# Fitting a Minibinder to a DUF366 Protein

A phenylalanine sits in a surface loop of a DUF366 domain-containing protein from the Asgard group, sharing a patch with an isoleucine, a histidine and a serine. This patch is the target of a 68-residue minibinder. All structures and outcomes here are computed, so each verdict describes the predicted quality of an interface and rests on no experiment.

Target sequence: MKTVNKSPYTIILEEFSNKMIYDGSQISSHYAAEKYGVIGESILVFRGGMKLSPKEMVDIKDIIRESHLSNILISSDDSLHFIIEEFDIQPPNMEIEYYRLRILTQITIDILKEKEIEVEKKGTDIFIDGKKLNVGIATVGKSSSKIHFGLNILSTGVPEHVQAVGLLDLGINVDEIQSLAIQIAENYAKEISRIKEDVAKTRTI

Starting binder: SYDYGFTPEEIKQIAEILHEYYGKEIFKGFTLEALLELLEVISKLEKDPETLQTIKDLIEVIKYKLSQ

In silico complex, binder last:
């Protein structure tokens, strides 16, 4: 792995050849500290599949929707994953973290539009021609706020009821995926820092 | 209160440790449960025996306060 500093964040770039399956354990509290020795605000970037069962899901809406299906999984064969852990808002606040998830979603959309890809935003979801590119969730623990944001690289391995699109389907080559991930992570870190600057320059009345 | 009845020395120690590891200037807004969790993480990484003992002592102080 290698690290890129975008203060206050440490961006952790896991080797894409070391494919990891996102199973929900990666948004557990202090995952970056325990696995990578990275303390403080972090954005972990890794590549791999996704497999979630109902026990590993945190989204109540997804749990209810999937509970009556014969295949109760959120899955994909190959995705670009962002795991964000933040300690700046204390106590951790799930609403603020959902605002940040929407910021991350819009940053991703803006980058795709610069590449002349037409996208539609629905909350935290990105669609191209009605096909879903991503998953996103925000949550909180006792000491941190957390995001998982996954972008399909391949459109395969998703549940049968999901019409999916992947980055490769959009003309983004495999050799561009790492630079895309760095751009998304750095722009997110930059935007959060700008919000803090806005707060610091503004008096209360 | 965010000071939770800590002594002045305990406040200084917590603030110094959090600043070193998390870049936080003060611990205002942190719950006792958050402070405990962060100090437990730091205790796994701290290599200086004297600093580690300070962290362990603070963990026990926080556990006591949580039990009240």
């Amino acid at each position: 792995m290698k690290t890129v500093n975008k203060s206050p964040y440490t961006i952790i770039l896991e080797e894409f050849s070391n494919k990891m399956i996102y199973d929900g354990s990666q948004i557990s509290s202090h995952y970056a500290a325990e696995k990578y020795g990275v303390i403080g605000e972090s954005i972990l970037v890794f590549r791999g599949g996704m497999k979630l069962s109902p026990k590993e899901m945190v989204d109540i809406k997804d749990i209810i929707r999937e509970s009556h299906l014969s295949n109760i999984l959120i899955s994909s064969d190959d995705s670009l994953h962002f795991i964000i852990e933040e300690f700046d808002i204390q106590p951790p606040n799930m609403e603020i973290e959902y605002y940040r998830l929407r910021i991350l979603t819009q940053i991703t959309i803006d980058i795709l539009k610069e590449k002349e890809i037409e996208v539609e935003k629905k909350g935290t979801d990105i669609f191209i021609d009605g096909k879903k590119l991503n998953v996103g969730i925000a949550t909180v623990g006792k000491s941190s706020s957390k995001i998982h944001f996954g972008l399909n690289i391949l459109s395969t391995g998703v549940p049968e009821h999901v019409q999916a699109v992947g980055l490769l389907d959009l003309g983004i080559n495999v050799d561009e995926i790492q630079s895309l991930a760095i751009q998304i992570a750095e722009n997110y870190a930059k935007e959060i820092s700008r919000i803090k600057e806005d707060v610091a320059k503004t008096r209360t009345i | 209160s965010y000071d939770y009845g800590f002594t002045p020395e305990e406040i200084k120690q917590i603030a110094e440790i959090l600043h070193e590891y998390y870049g936080k200037e003060i611990f205002k807004g942190f719950t006792l449960e958050a402070l405990l969790e962060l100090l437990e993480v730091i205790s796994k990484l701290e290599k200086d025996p004297e600093t580690l003992q300070t962290i362990k002592d603070l963990i026990e102080v926080i556990k006591y306060k949580l039990s009240q």

The binder's first helix lays Tyr21 and Tyr22 against target Ile39. A connecting loop passes target Phe87, Gln90 and Pro91, and the second helix crosses target Ser143 and His30. Each mutant carries one change and is compared with the parent sequence, meaning the best design at that point.

## The loop's salt bridge and the flanking helices

The first mutant has arginine in place of Lys24, a binder loop residue that forms a salt bridge with target Glu41 and rests against target Phe87. The change is computed to be neutral. Arginine keeps the charge but loses the bridge, and only grazes target Phe87 and Asp88.

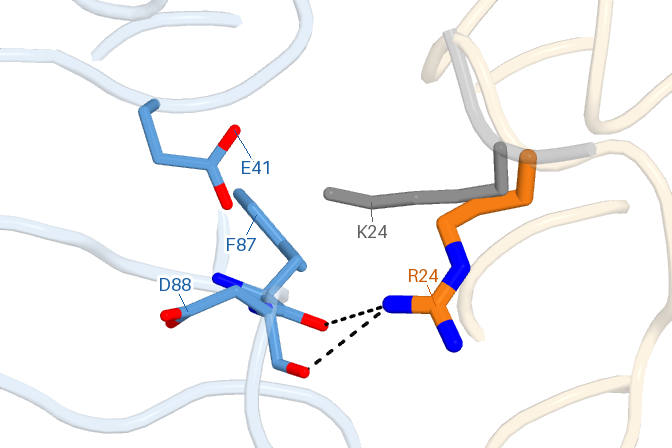
Arginine (orange) in place of binder Lys24 (gray), with target Glu41, Phe87 and Asp88 (blue). These views use one predicted model apiece and draw its polar contacts as dashes; the text follows the consensus of the predictions, so the two can differ.

Valine in place of Lys24 removes both the charge that pairs with Glu41 and the long chain that reaches Phe87. Again the prediction hardly moves, although valine makes no lasting contact with the target. The bridge seems dispensable here, perhaps because pairing charges barely repays the cost of taking them out of water.

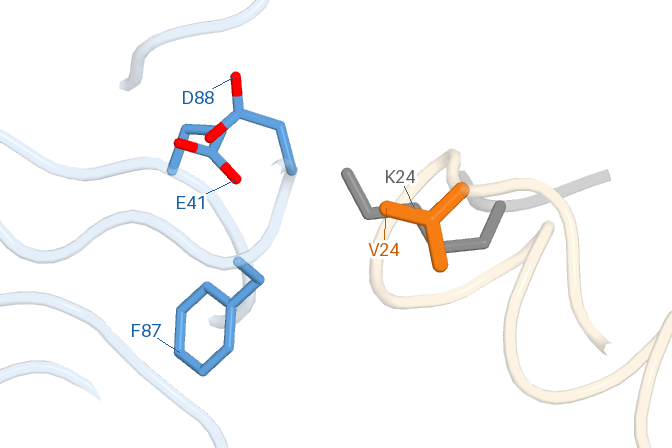
Valine in place of binder Lys24, with target Glu41, Phe87 and Asp88.

On the binder's second helix, Val41 leans on target His30. Threonine in place of Val41 is computed to make little difference. The similarly shaped side chain keeps the packing and adds a hydrogen bond to His30, while binder Leu45 gains contact with target Gly37. The new bond may simply replace one to water.

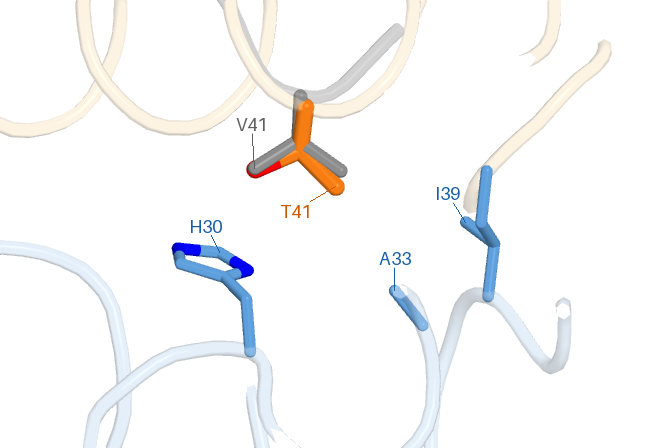
Threonine in place of binder Val41, with target His30, Ala33 and Ile39.

Phenylalanine in place of Tyr22 removes the hydroxyl from a first-helix ring that covers target Ile39, Gly40 and Phe87. This mutant comes out level with the parent sequence. The ring keeps its partners, suggesting that the hydroxyl adds little. Elsewhere, binder Leu45 meets target Gly37, and binder Lys24 slips off Phe87.

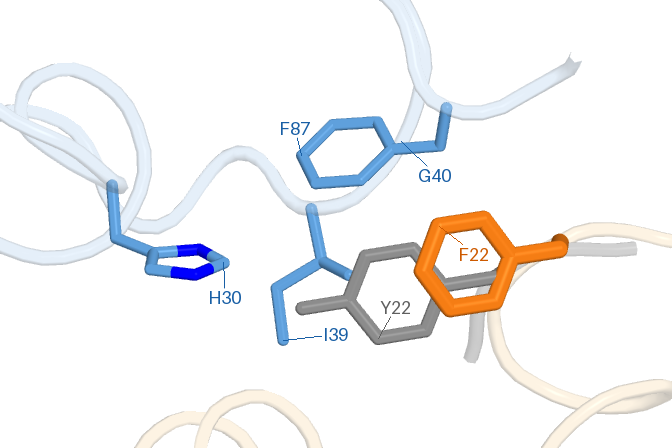
Phenylalanine in place of binder Tyr22, with target His30, Ile39, Gly40 and Phe87.

Aspartate in place of Ile26 alters a binder loop position with no steady hold on the target. The change is computed to be favorable, and Asp26 joins the parent sequence. Aspartate makes no stable contact either, but binder Lys24 gains a hydrogen bond to the backbone of target Phe87. The benefit is probably indirect: aspartate suits turns and may help set the loop's shape.

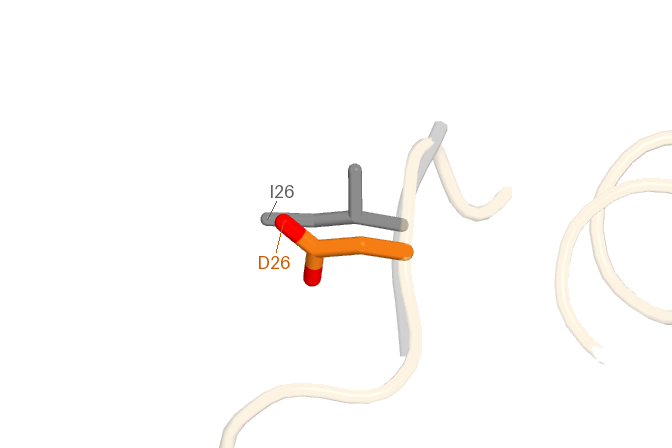
Aspartate in place of binder Ile26, with no target residue near enough to draw.

## The surface from His30 to Pro91 of the target

Leu38, on the binder's second helix, lies against target Phe87 and Ser143. Alanine in place of Leu38 is computed to be strongly unfavorable. No reliable bound arrangement emerges, plausibly because a methyl group cannot fill the space that leucine occupies beside the aromatic ring.

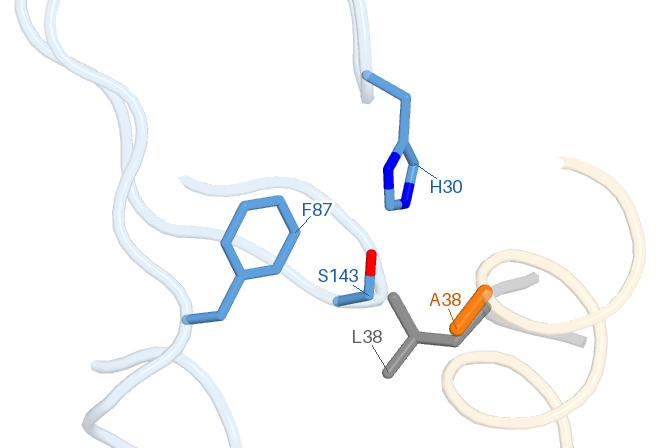
Alanine in place of binder Leu38, with target His30, Phe87 and Ser143.

Its neighbor Glu37 both hydrogen-bonds to and presses against target His30 and Ser143. With serine in place of Glu37, the computed effect is also severely unfavorable, and the binder cannot be placed with confidence. Serine can form hydrogen bonds, but it lacks the charge and is probably too short to span these partners.

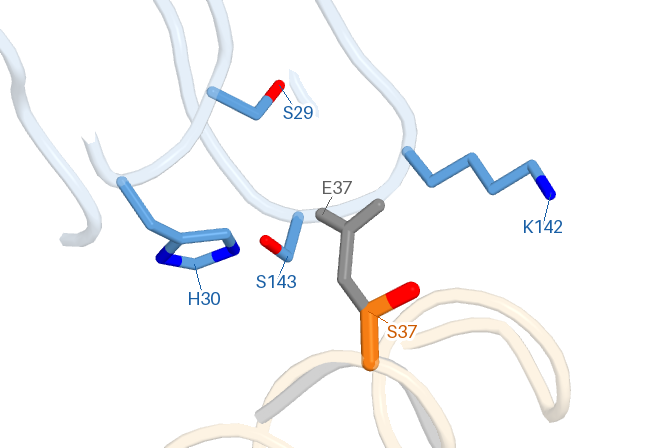
Serine in place of binder Glu37, overlaid on the parent's pose, with target Ser29, His30, Lys142 and Ser143.

In the binder's loop, histidine in place of Phe30 exchanges the ring lying on target Gln90 for a smaller, more polar one. The result is computed to be unfavorable. Histidine still touches Gln90, but binder Lys24 loses its bridge to target Glu41. Since that bridge appears expendable in earlier mutants, poorer packing around position 30 may be the better explanation.

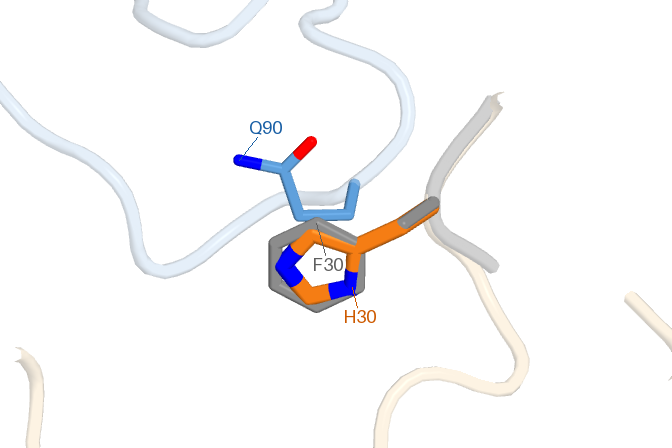
Histidine in place of binder Phe30, with target Gln90.

Isoleucine in place of Tyr22 puts a branched aliphatic group where the binder's ring meets target Ile39, Gly40 and Phe87. The prediction is highly unfavorable and leaves the docking uncertain. Given that phenylalanine is tolerated, this position seems to need the reach and flat face of a ring, beyond simple hydrophobicity.

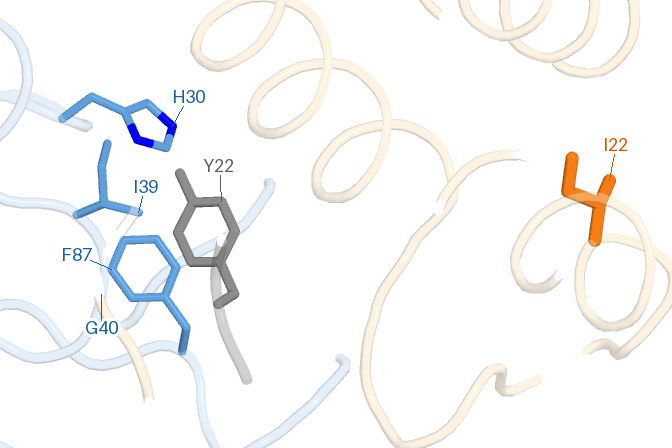
Isoleucine in place of binder Tyr22, overlaid on the parent's pose, with target His30, Ile39, Gly40 and Phe87.

Arginine in place of Glu37 reverses the charge of the binder's link to target His30 and Ser143. It is computed to be unfavorable by a wide margin, with no trustworthy complex. Arginine has ample length but donates hydrogen bonds where glutamate accepts them. Together with the serine mutant, this points to a need for a well-placed acceptor.

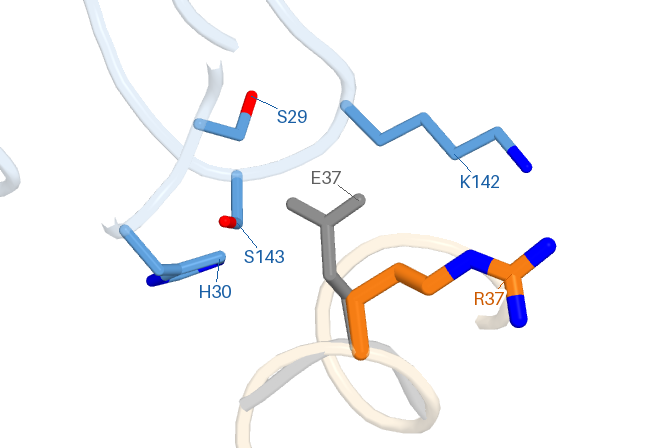
Arginine in place of binder Glu37, overlaid on the parent's pose, with target Ser29, His30, Lys142 and Ser143.

Gly29, in the binder's loop, only brushes target Gln90 and Pro91. Lysine in place of Gly29 proves sharply unfavorable in the calculation, and no dependable binding mode remains. Such slight contacts do not explain the loss. The loop may need backbone angles that glycine adopts easily, or it may lack room for a long side chain.

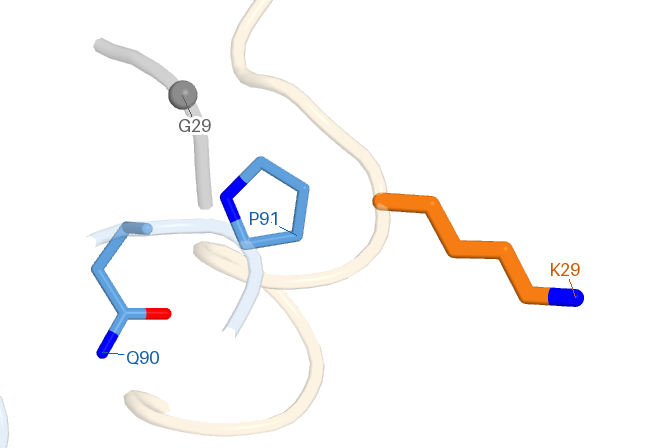
Lysine in place of binder Gly29, overlaid on the parent's pose, with target Gln90 and Pro91.

Valine in place of Tyr22 shortens the binder side chain that covers target Ile39, Gly40 and Phe87. Like isoleucine, it is computed to be very unfavorable and yields no convincing placement. Both residues lack a ring, and both branch close to the backbone, which may also strain the helix.

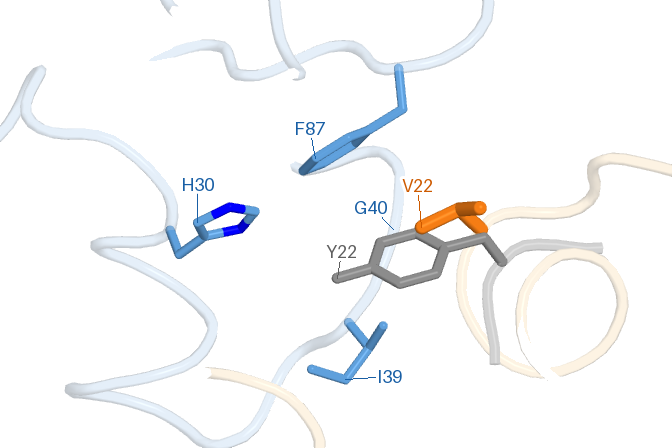
Valine in place of binder Tyr22, with target His30, Ile39, Gly40 and Phe87.

## The edges at Gln90 and Gly37 of the target

Valine in place of Phe30 removes the binder's ring from target Gln90 while keeping the position nonpolar. The computed outcome is unfavorable. Valine still reaches Gln90, but packing is lost between binder Lys24 and target Phe87, and between binder Glu37 and target Ser143. A bulky residue here may help seat other parts of the binder.

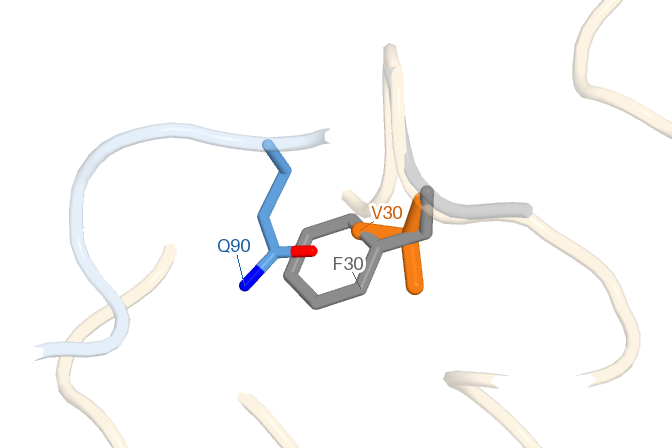
Valine in place of binder Phe30, with target Gln90.

Farther along the binder's second helix, Leu45 touches target Ile39. Phenylalanine in place of Leu45 is computed to be favorable, and it enters the parent sequence alongside Asp26. The ring keeps Ile39 and extends over target Ala33 and Gly37. These small residues probably leave a shallow surface that a broad ring covers better than leucine does.

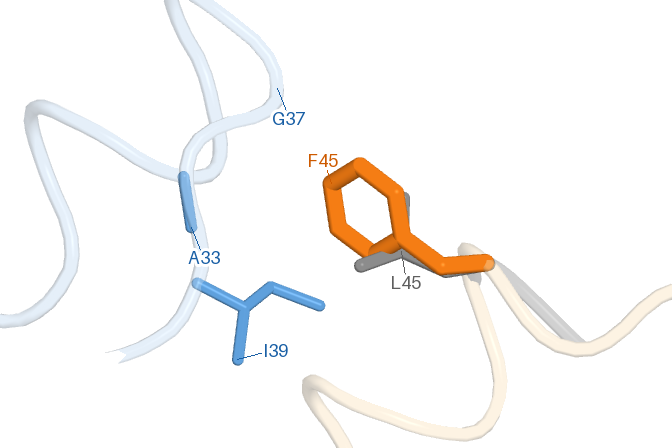
Phenylalanine in place of binder Leu45, with target Ala33, Gly37 and Ile39.

Tryptophan in place of Phe30 enlarges the binder's ring at target Gln90. The change is computed to be neutral, so phenylalanine stays. Tryptophan holds the Gln90 contact and binder Thr31 settles against target Pro91, while binder Lys24 loses its hydrogen bond to the backbone of target Phe87. Either large aromatic side chain appears sufficient.

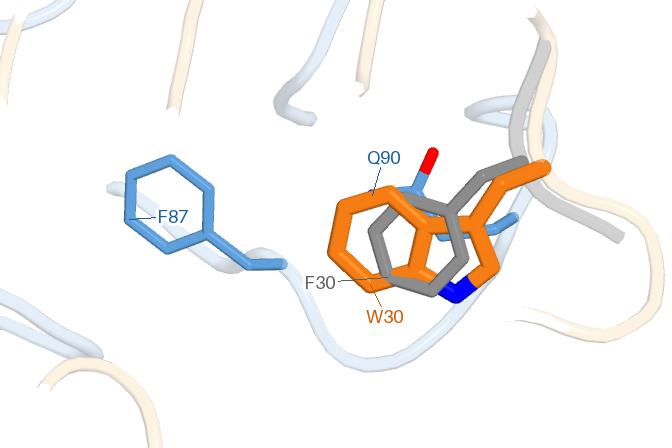
Tryptophan in place of binder Phe30, with target Phe87 and Gln90.

## The whole interface

The best design carries aspartate in place of Ile26 and phenylalanine in place of Leu45: SYDYGFTPEEIKQIAEILHEYYGKEDFKGFTLEALLELLEVISKFEKDPETLQTIKDLIEVIKYKLSQ

It is computed to be far more favorable than the starting binder, and its interface is predicted with confidence. The model also shows a salt bridge from binder Lys44 to target Glu34, whose contribution no mutant tests.

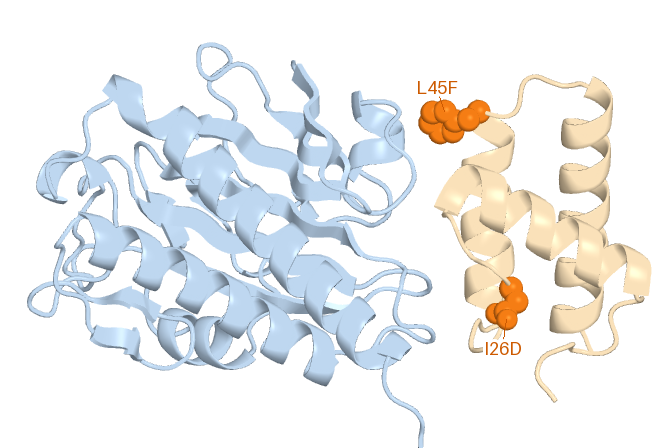
The final complex, with the target pale blue, the binder pale orange, and the side chains of binder Asp26 and Phe45 as orange spheres.

Against this target, the predictions favor an aromatic ring at binder position 22 over Ile39, Gly40 and Phe87, leucine at 38 beside Phe87, and glutamate at 37 to bond with His30 and Ser143. Phenylalanine at 45 extends the packing across target Ala33 and Gly37. In the binder's loop, they favor aspartate at 26, glycine at 29 and a large aromatic residue at 30, while positions 24 and 41 tolerate the alternatives tried. The changes to avoid are branched aliphatic residues at 22, alanine at 38, serine or arginine at 37, lysine at 29 and, less severely, smaller side chains at 30.